# Side-chain changes in a minibinder against EspL

Target, the mycobacterial secretion protein EspL: MATRAEKSSEMIDKLLDAVYRWENKVAAFTATGDPDDDIVLTHDGRGRLIGCDIRAGLQEELTVGELEDAMNDAIAKNAERTYAGIQAMAAEFRKEFAQIPEEFAQHPVAAEFAAALRGVG

Starting binder, 89 residues: DEEEEDEEEIEILKGLMEKLKSLLEFYVEGKKRVRNPRERLELIEAIMEVMKPILEEMRRIISKTTNEDVVEKIELVLLAILFVMNNID

The predicted pose of the binder on its target:
Amino acid sequence: MATRAEKSSEMIDKLLDAVYRWENKVAAFTATGDPDDDIVLTHDGRGRLIGCDIRAGLQEELTVGELEDAMNDAIAKNAERTYAGIQAMAAEFRKEFAQIPEEFAQHPVAAEFAAALRGVG
Amino acid sequence: DEEEEDEEEIEILKGLMEKLKSLLEFYVEGKKRVRNPRERLELIEAIMEVMKPILEEMRRIISKTTNEDVVEKIELVLLAILFVMNNID
Repeated sequence: MATRAEKSSEMIDKLLDAVYRWENKVAAFTATGDPDDDIVLTHDGRGRLIGCDIRAGLQEELTVGELEDAMNDAIAKNAERTYAGIQAMAAEFRKEFAQIPEEFAQHPVAAEFAAALRGVG
Repeated sequence: DEEEEDEEEIEILKGLMEKLKSLLEFYVEGKKRVRNPRERLELIEAIMEVMKPILEEMRRIISKTTNEDVVEKIELVLLAILFVMNNID
């Protein structure tokens, strides 16, 4: 049987591991568009554009305005892929901590945290 | 002096509790200003950068304490962390 202190130490380690795992997933994460598209973008987990492949000759097939529209569309689509991936990573992280023990809800300080969450303060 | 050290650790833990409350307030205000996925990620990362040293300090304290009052306070701070983590998205 683990003592209270041992249980707390294990939980602290699990939380640190979860934070570091999440950071590593974000650091390694990329979202890349369909390789068959005319414009293929790659974003990292912080939403930065780190890759852009434009099919050779596309700028000769399109007007400047058409190319700008195509680029904006590709950016918007790949930003959505990136956002969805970031949300998925956050959801996996939260699953480990989906329930708040009843003990905290009964503690007087919990009201302060609940108020902070609602923006009453 | 072991008793004096325990009292200092309790005060540190009280400070960590206040930091967590402030962190949640920061998240609530920051969330209102998020306009795109990049800004959302930046907000979450800012929260994680604050959370790491809080957890490291707790790990330092729990690793050496034999005082049940310190352990009880650690348990409360852990519950507050779980509350915060469950409410950032």

The site was mostly helical. Binder helix 1 lay against target Phe113 and Leu117. Helix 2 ran along target Ile12, Leu16, Val19 and Trp22, reaching the loop at Arg46, and helix 3 spanned target Arg4, Phe97 and Phe104. All structures and binding outcomes were computed, not measured. Each step was compared with the baseline, the best design up to that point.

Step 1. The p.Ile74Thr/p.Leu76Met variant was expected to bind about as tightly as the starting baseline. Thr74, like the isoleucine, only grazed target Ile12. Met76 kept target His107 but lost Phe104, suggesting that this contact was dispensable.

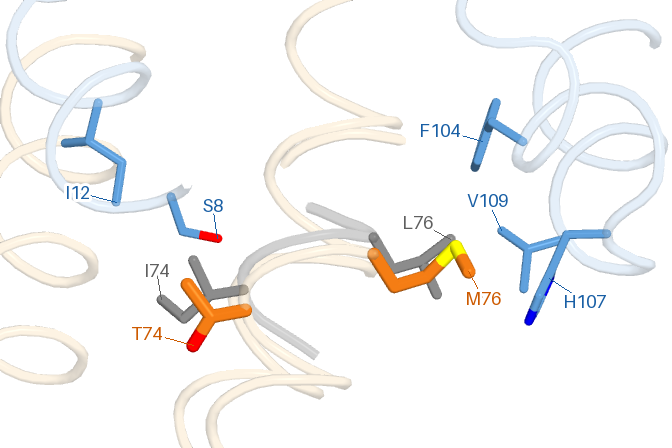
Binder p.Ile74Thr/p.Leu76Met near target Ile12, Phe104 and His107, with old side chains gray, new ones orange and target residues blue. Only one of the repeated predictions is pictured each time, with dashes for its possible hydrogen bonds; some don't hold up in repeat predictions, and the text doesn't count them.

Step 2. Introducing p.Lys21His/p.Arg38Tyr/p.Lys52Asn conserved predicted affinity. Tyr38 spread over the target's Gly45–Gly47 loop, Thr82 and Ile86. His21 and Asn52 gave up salt bridges to target Glu112 and Glu23, though Asn52 hydrogen-bonded to Tyr20. Gains and losses may have cancelled.

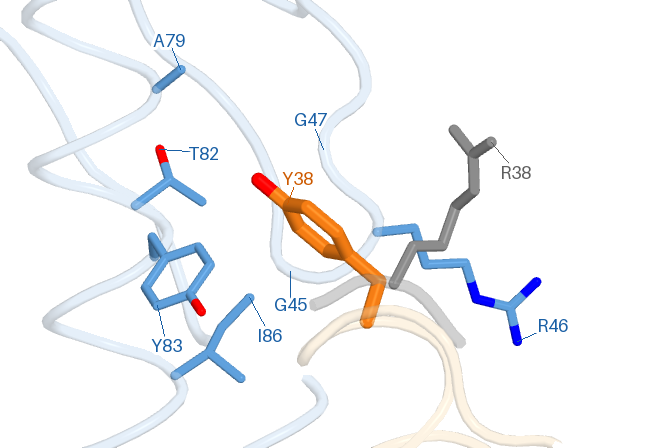
Binder p.Arg38Tyr near target Gly45–Gly47, Thr82 and Ile86.

Step 3. With p.Leu24Ile/p.Leu55Ile/p.Phe83Trp/p.Asn87Leu, the modelled hold on the target was essentially unchanged. The larger Trp83 traded target Ile100 and Phe104 for Ala110 and Ala114. Ile24 lost target Ala116, while Ile55 and Leu87 kept their predecessors' partners, so the surface stayed nonpolar.

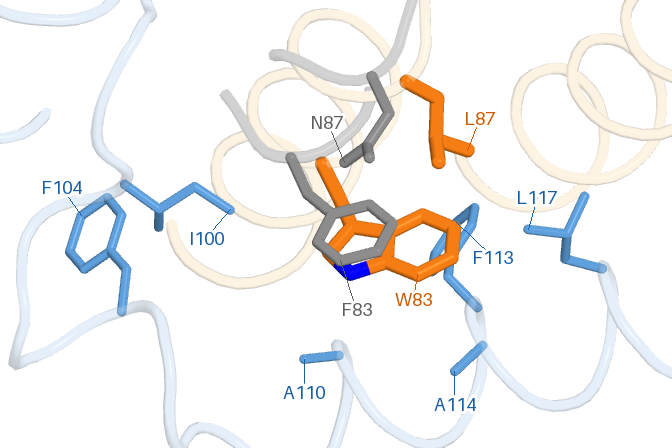
Binder p.Phe83Trp/p.Asn87Leu near target Phe104, Phe113 and Leu117.

Step 4. The changes p.Glu45Arg/p.Glu72Lys/p.Leu76Gln/p.Asp89Val were predicted to be binding-neutral. Arg45 replaced a salt bridge to target Arg46 with a like-charge pairing, and Lys72 put positive charge beside target Arg4. New packing, of Arg45 on target Trp22 and Val89 on Ala90 and Arg94, possibly compensated. Gln76 exchanged target Phe104 for Val109.

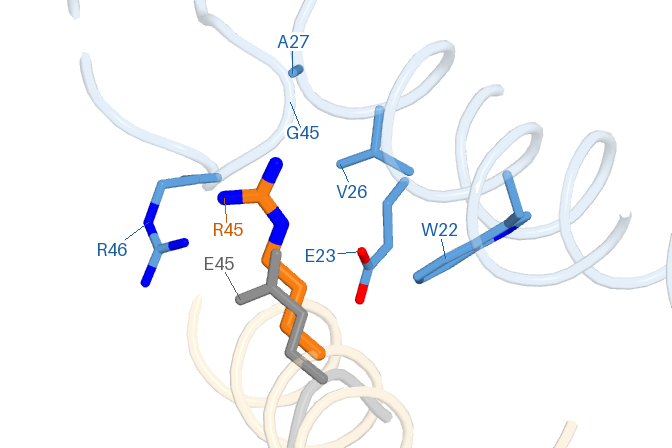
Binder p.Glu45Arg near target Trp22 and Arg46.

Step 5. The p.Glu25Leu/p.Pro37Phe/p.Phe83Leu variant was modelled as a similarly effective binder. Leu83 left the target's Phe104 and Phe113 rings for Val109 and Ala110. Leu25 moved from target Ala116 to Leu117 and Val120, and Phe37 added Ile86 to Tyr83, redistributing the hydrophobic contact.

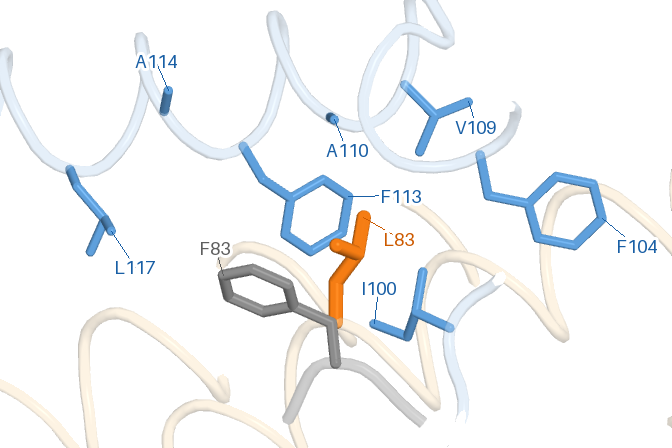
Binder p.Phe83Leu near target Phe104, Val109, Ala110 and Phe113.

Step 6. One would expect p.Arg38Asn/p.Met58Ile/p.Leu76Gly/p.Ala80Arg to bind roughly as tightly as the baseline. Asn38 and Gly76 scarcely reached the target, and Arg80 kept target Phe113 but lost Phe104. Ile58 preserved nonpolar packing on target Ile12. The contacts did not explain why the losses cost so little.

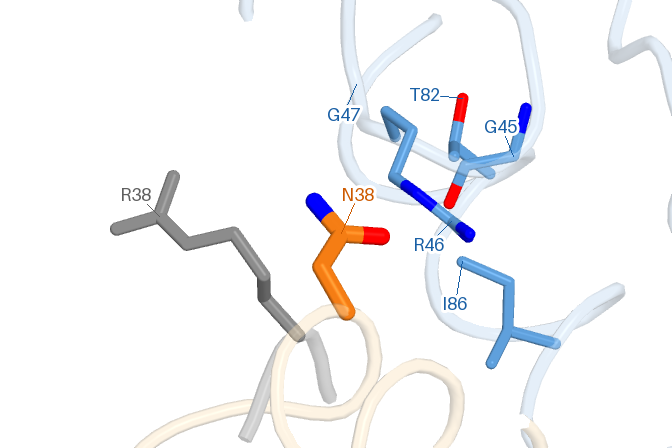
Binder p.Arg38Asn near target Gly45–Gly47 and Ile86.

Step 7. Introducing p.Lys21Arg/p.Phe83Gly/p.Met85Phe/p.Asn86Asp left computed affinity about level. Gly83 surrendered nearly all of the ring's packing, Asp86 lost target Ala98, and Arg21 left Glu112 and Phe113 for Leu117. Phe85 added target Leu15 to Phe93, perhaps offsetting these losses.

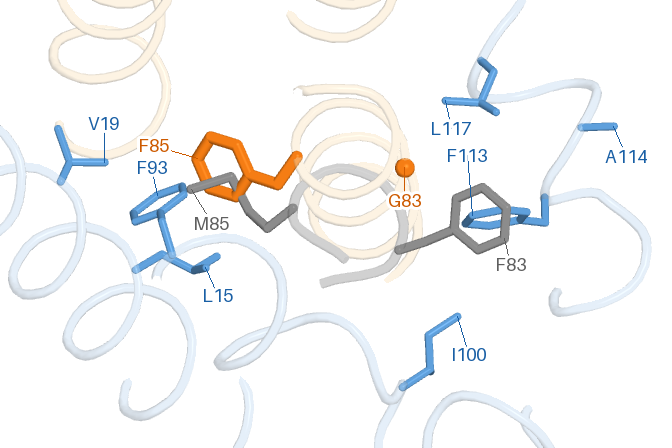
Binder p.Phe83Gly/p.Met85Phe near target Leu15, Phe93 and Phe113.

Step 8. With p.Lys52Leu/p.Met58Arg/p.Leu79Tyr, the predicted hold loosened greatly. Arg58 made no stable contact where methionine had covered target Ile12, a surface poorly suited to a charge. Leu52 lost the salt bridge to target Glu23, and the bulkier Tyr79 additionally reached Met11. Their separate effects were unresolved.

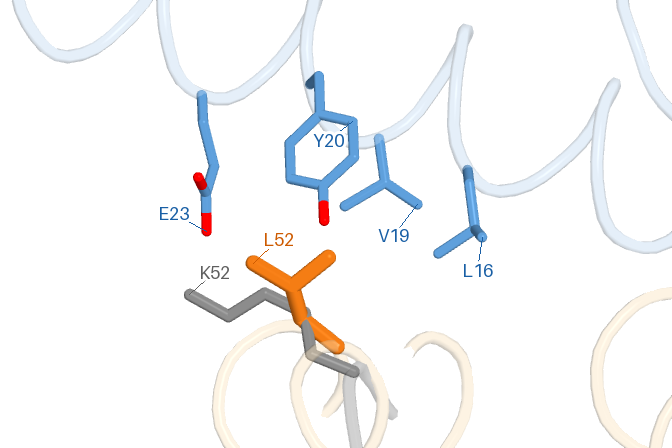
Binder p.Lys52Leu near target Val19, Tyr20 and Glu23.

Step 9. The pair p.Glu25Ala/p.Glu75Met made little difference to modelled binding. Ala25 lost contact with target Ala116. Met75 packed on target Arg4 instead of forming a salt bridge, but binder Glu72 took over that pairing, suggesting that neighboring acids could substitute for each other.

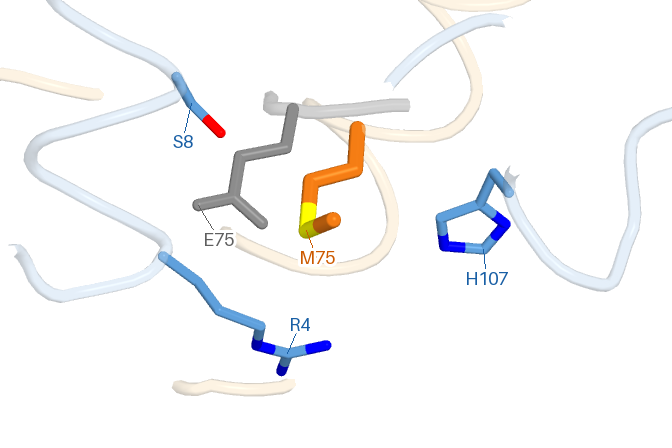
Binder p.Glu75Met near target Arg4.

Step 10. The p.Leu78Tyr/p.Phe83Leu variant was predicted to be as effective a binder as the baseline. Tyr78 kept target Met11 and Ile12, exchanging Ser8 for Leu15. Leu83 retained only target Ile100 and Phe113, again indicating that this position did not require a ring.

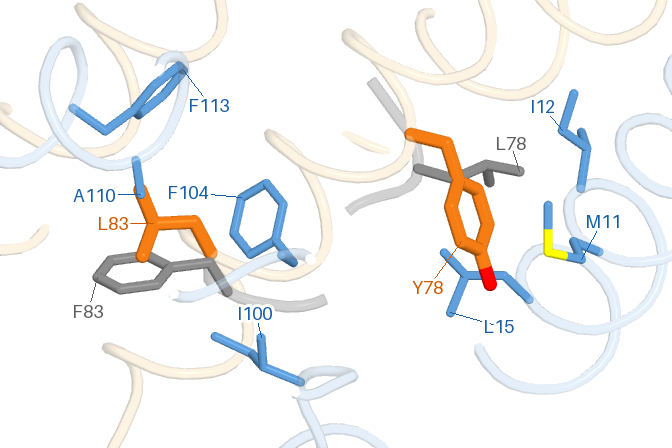
Binder p.Leu78Tyr/p.Phe83Leu near target Met11, Ile12, Leu15 and Phe113.

Step 11. The p.Leu20Phe/p.Leu55Arg/p.Ala80Tyr variant was expected to bind far more weakly. It could not be placed reliably on the target, so its contacts were unknown. Leu55 had rested on target Leu15 and Leu16, where arginine would probably bury a charge. Rings replacing Leu20 and Ala80 might also have crowded target Phe113.

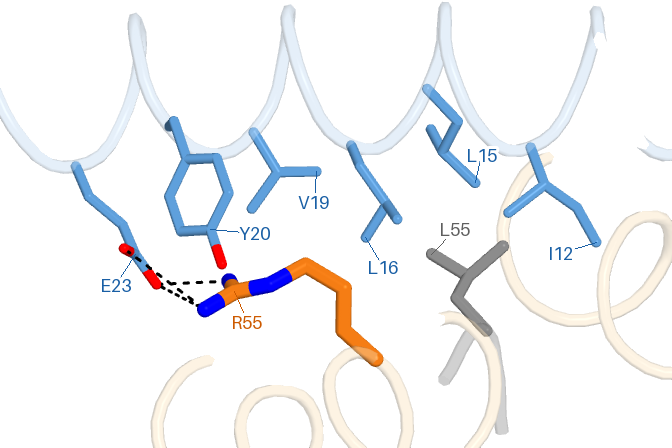
Binder p.Leu55Arg near target Leu15 and Leu16.

Step 12. Introducing p.Lys21Leu/p.Leu41Gln/p.Met85Phe improved predicted affinity, and this variant became the baseline. Leu21 kept packing on target Glu112 and Phe113 without the salt bridge, while Gln41 lost Gly45 and Ile86. Phe85 extended from target Phe93 to Leu15 and Val19. Fuller hydrophobic coverage was a plausible cause, although Phe85 had brought no net gain among the changes of step 7.

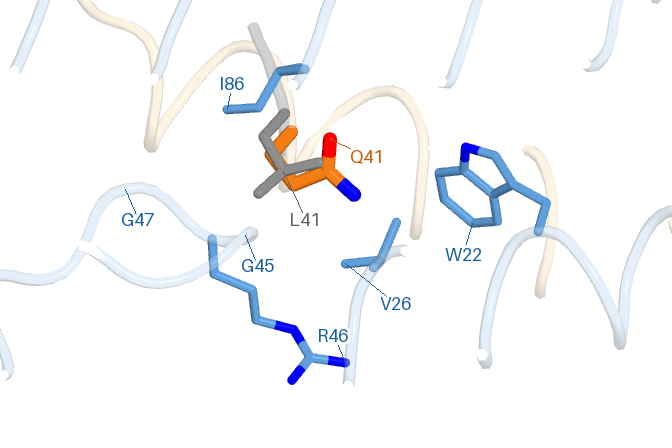
Binder p.Leu41Gln near target Trp22, Val26 and Arg46.

Step 13. With p.Glu56Arg/p.Ile62Val/p.Leu82Met/p.Asn86Ala, the modelled hold tightened, and these changes were carried forward. The flexible Met82 reached target Met11, Leu15 and Ile100 as well as Phe97, and Ala86 moved onto Phe97 from Ala98 and Ile100. Arg56 exchanged packing on target Leu16 for a hydrogen bond to Tyr20, while Val62 lost only Ser8. Better filling around target Phe97 may have contributed.

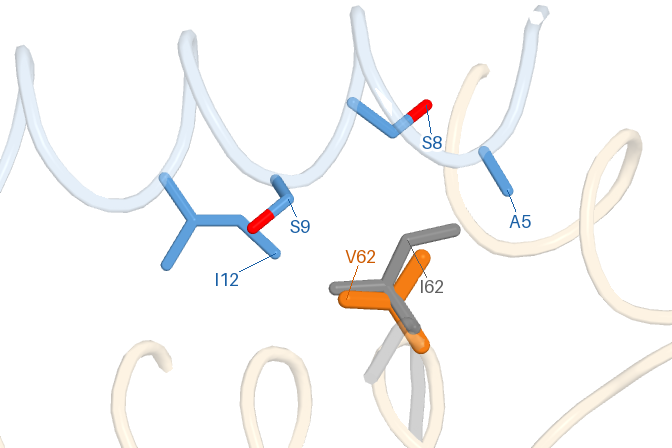
Binder p.Ile62Val near target Ala5, Ser9 and Ile12.

Step 14. The pair p.Val28Ile/p.Leu79Val hindered predicted binding and was not kept. Ile28 shifted from target Leu117 to Val120, and the shorter Val79 left Glu103 for His107, Val109 and Ala110, retaining Phe104. Binder Leu20, Leu21 and Leu24 each lost a partner, suggesting that helix 1 sat less well.

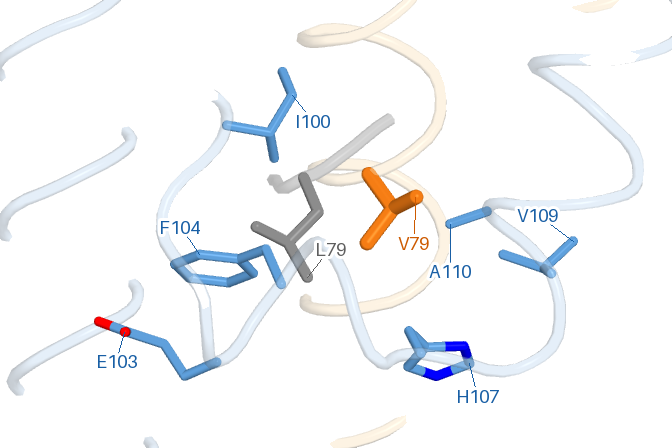
Binder p.Leu79Val near target Glu103, Phe104 and His107.

Step 15. The p.Lys52Leu/p.Leu78Glu/p.Met82Ile variant was computed to be about as effective as the baseline, which was retained. Glu78 kept the leucine's packing and hydrogen-bonded to target Ser8, perhaps compensating for Ile82 reaching only Phe97. Leu52 again lost the salt bridge to target Glu23. Its tolerance here pointed to Arg58 or Tyr79 as likelier causes of the drop in step 8.

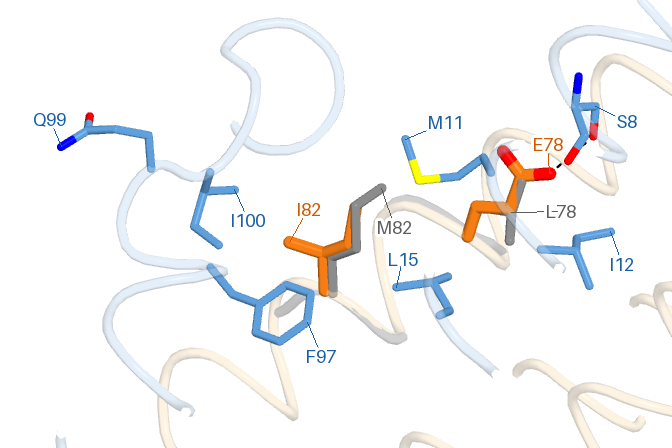
Binder p.Leu78Glu/p.Met82Ile near target Ser8, Met11 and Phe97.

Step 16. The p.Pro37Ile/p.Arg59Lys variant was expected to bind more tightly and became the baseline. Ile37 exchanged target Ala79 for Gly47 while keeping Thr82 and Tyr83, and binder Arg38 gained a backbone-to-backbone hydrogen bond with target Arg46. Lys59 preserved the Ile12 packing and Asp13 salt bridge, adding a hydrogen bond to target Ser9. Either end of helix 2 could have supplied the gain.

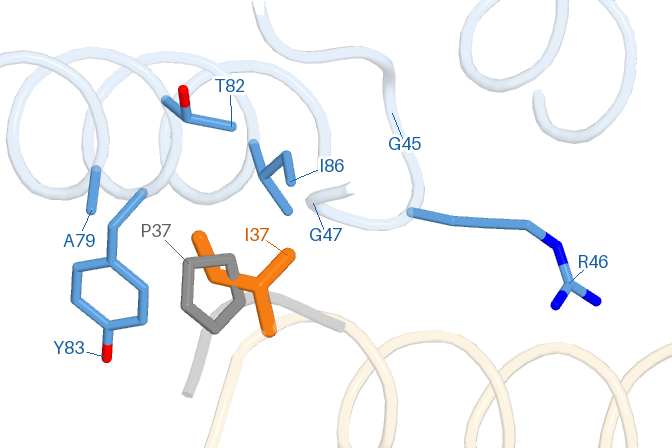
Binder p.Pro37Ile near target Gly47, Thr82 and Tyr83.

The best design combined the changes from steps 12, 13 and 16. It had a confidently modelled interface and was predicted to bind far better than the starting binder.

Final binder: DEEEEDEEEIEILKGLMEKLLSLLEFYVEGKKRVRNIRERQELIEAIMEVMKPILREMKRIVSKTTNEDVVEKIELVLLAIMFVFANID

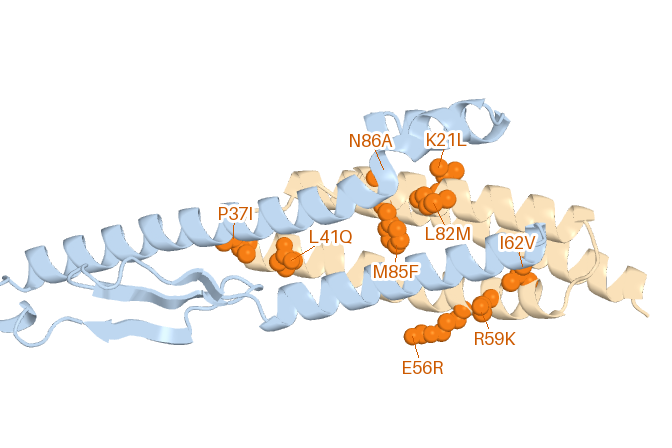
The final complex, with the target pale blue, the binder pale orange and side chains differing from the start as orange spheres.

Overall, the predictions favored broad nonpolar coverage of EspL, although no change was tested alone. Leucine or isoleucine at binder position 55, and methionine or isoleucine at 58, suited the target's Ile12–Leu16 stretch. Binder Met82, Phe85 and Ala86 together covered target Leu15, Val19, Phe93 and Phe97. Binder Leu20, Leu21 and Leu24 lay on target Phe113, Leu79 on Phe104, and Ile37 on Thr82 and Tyr83.

Around this core, the favored design paired binder Lys59 with target Ser9 and Asp13, Arg56 with Tyr20, and the Arg38 backbone with Arg46. Salt bridges from binder positions 21, 45, 52 and 75 appeared replaceable, and positions 76 and 83 accepted varied side chains, even glycine. The predictions argued against the combinations that put arginine at binder position 55 or 58, added rings at 20, 79 or 80, or paired valine at 79 with isoleucine at 28.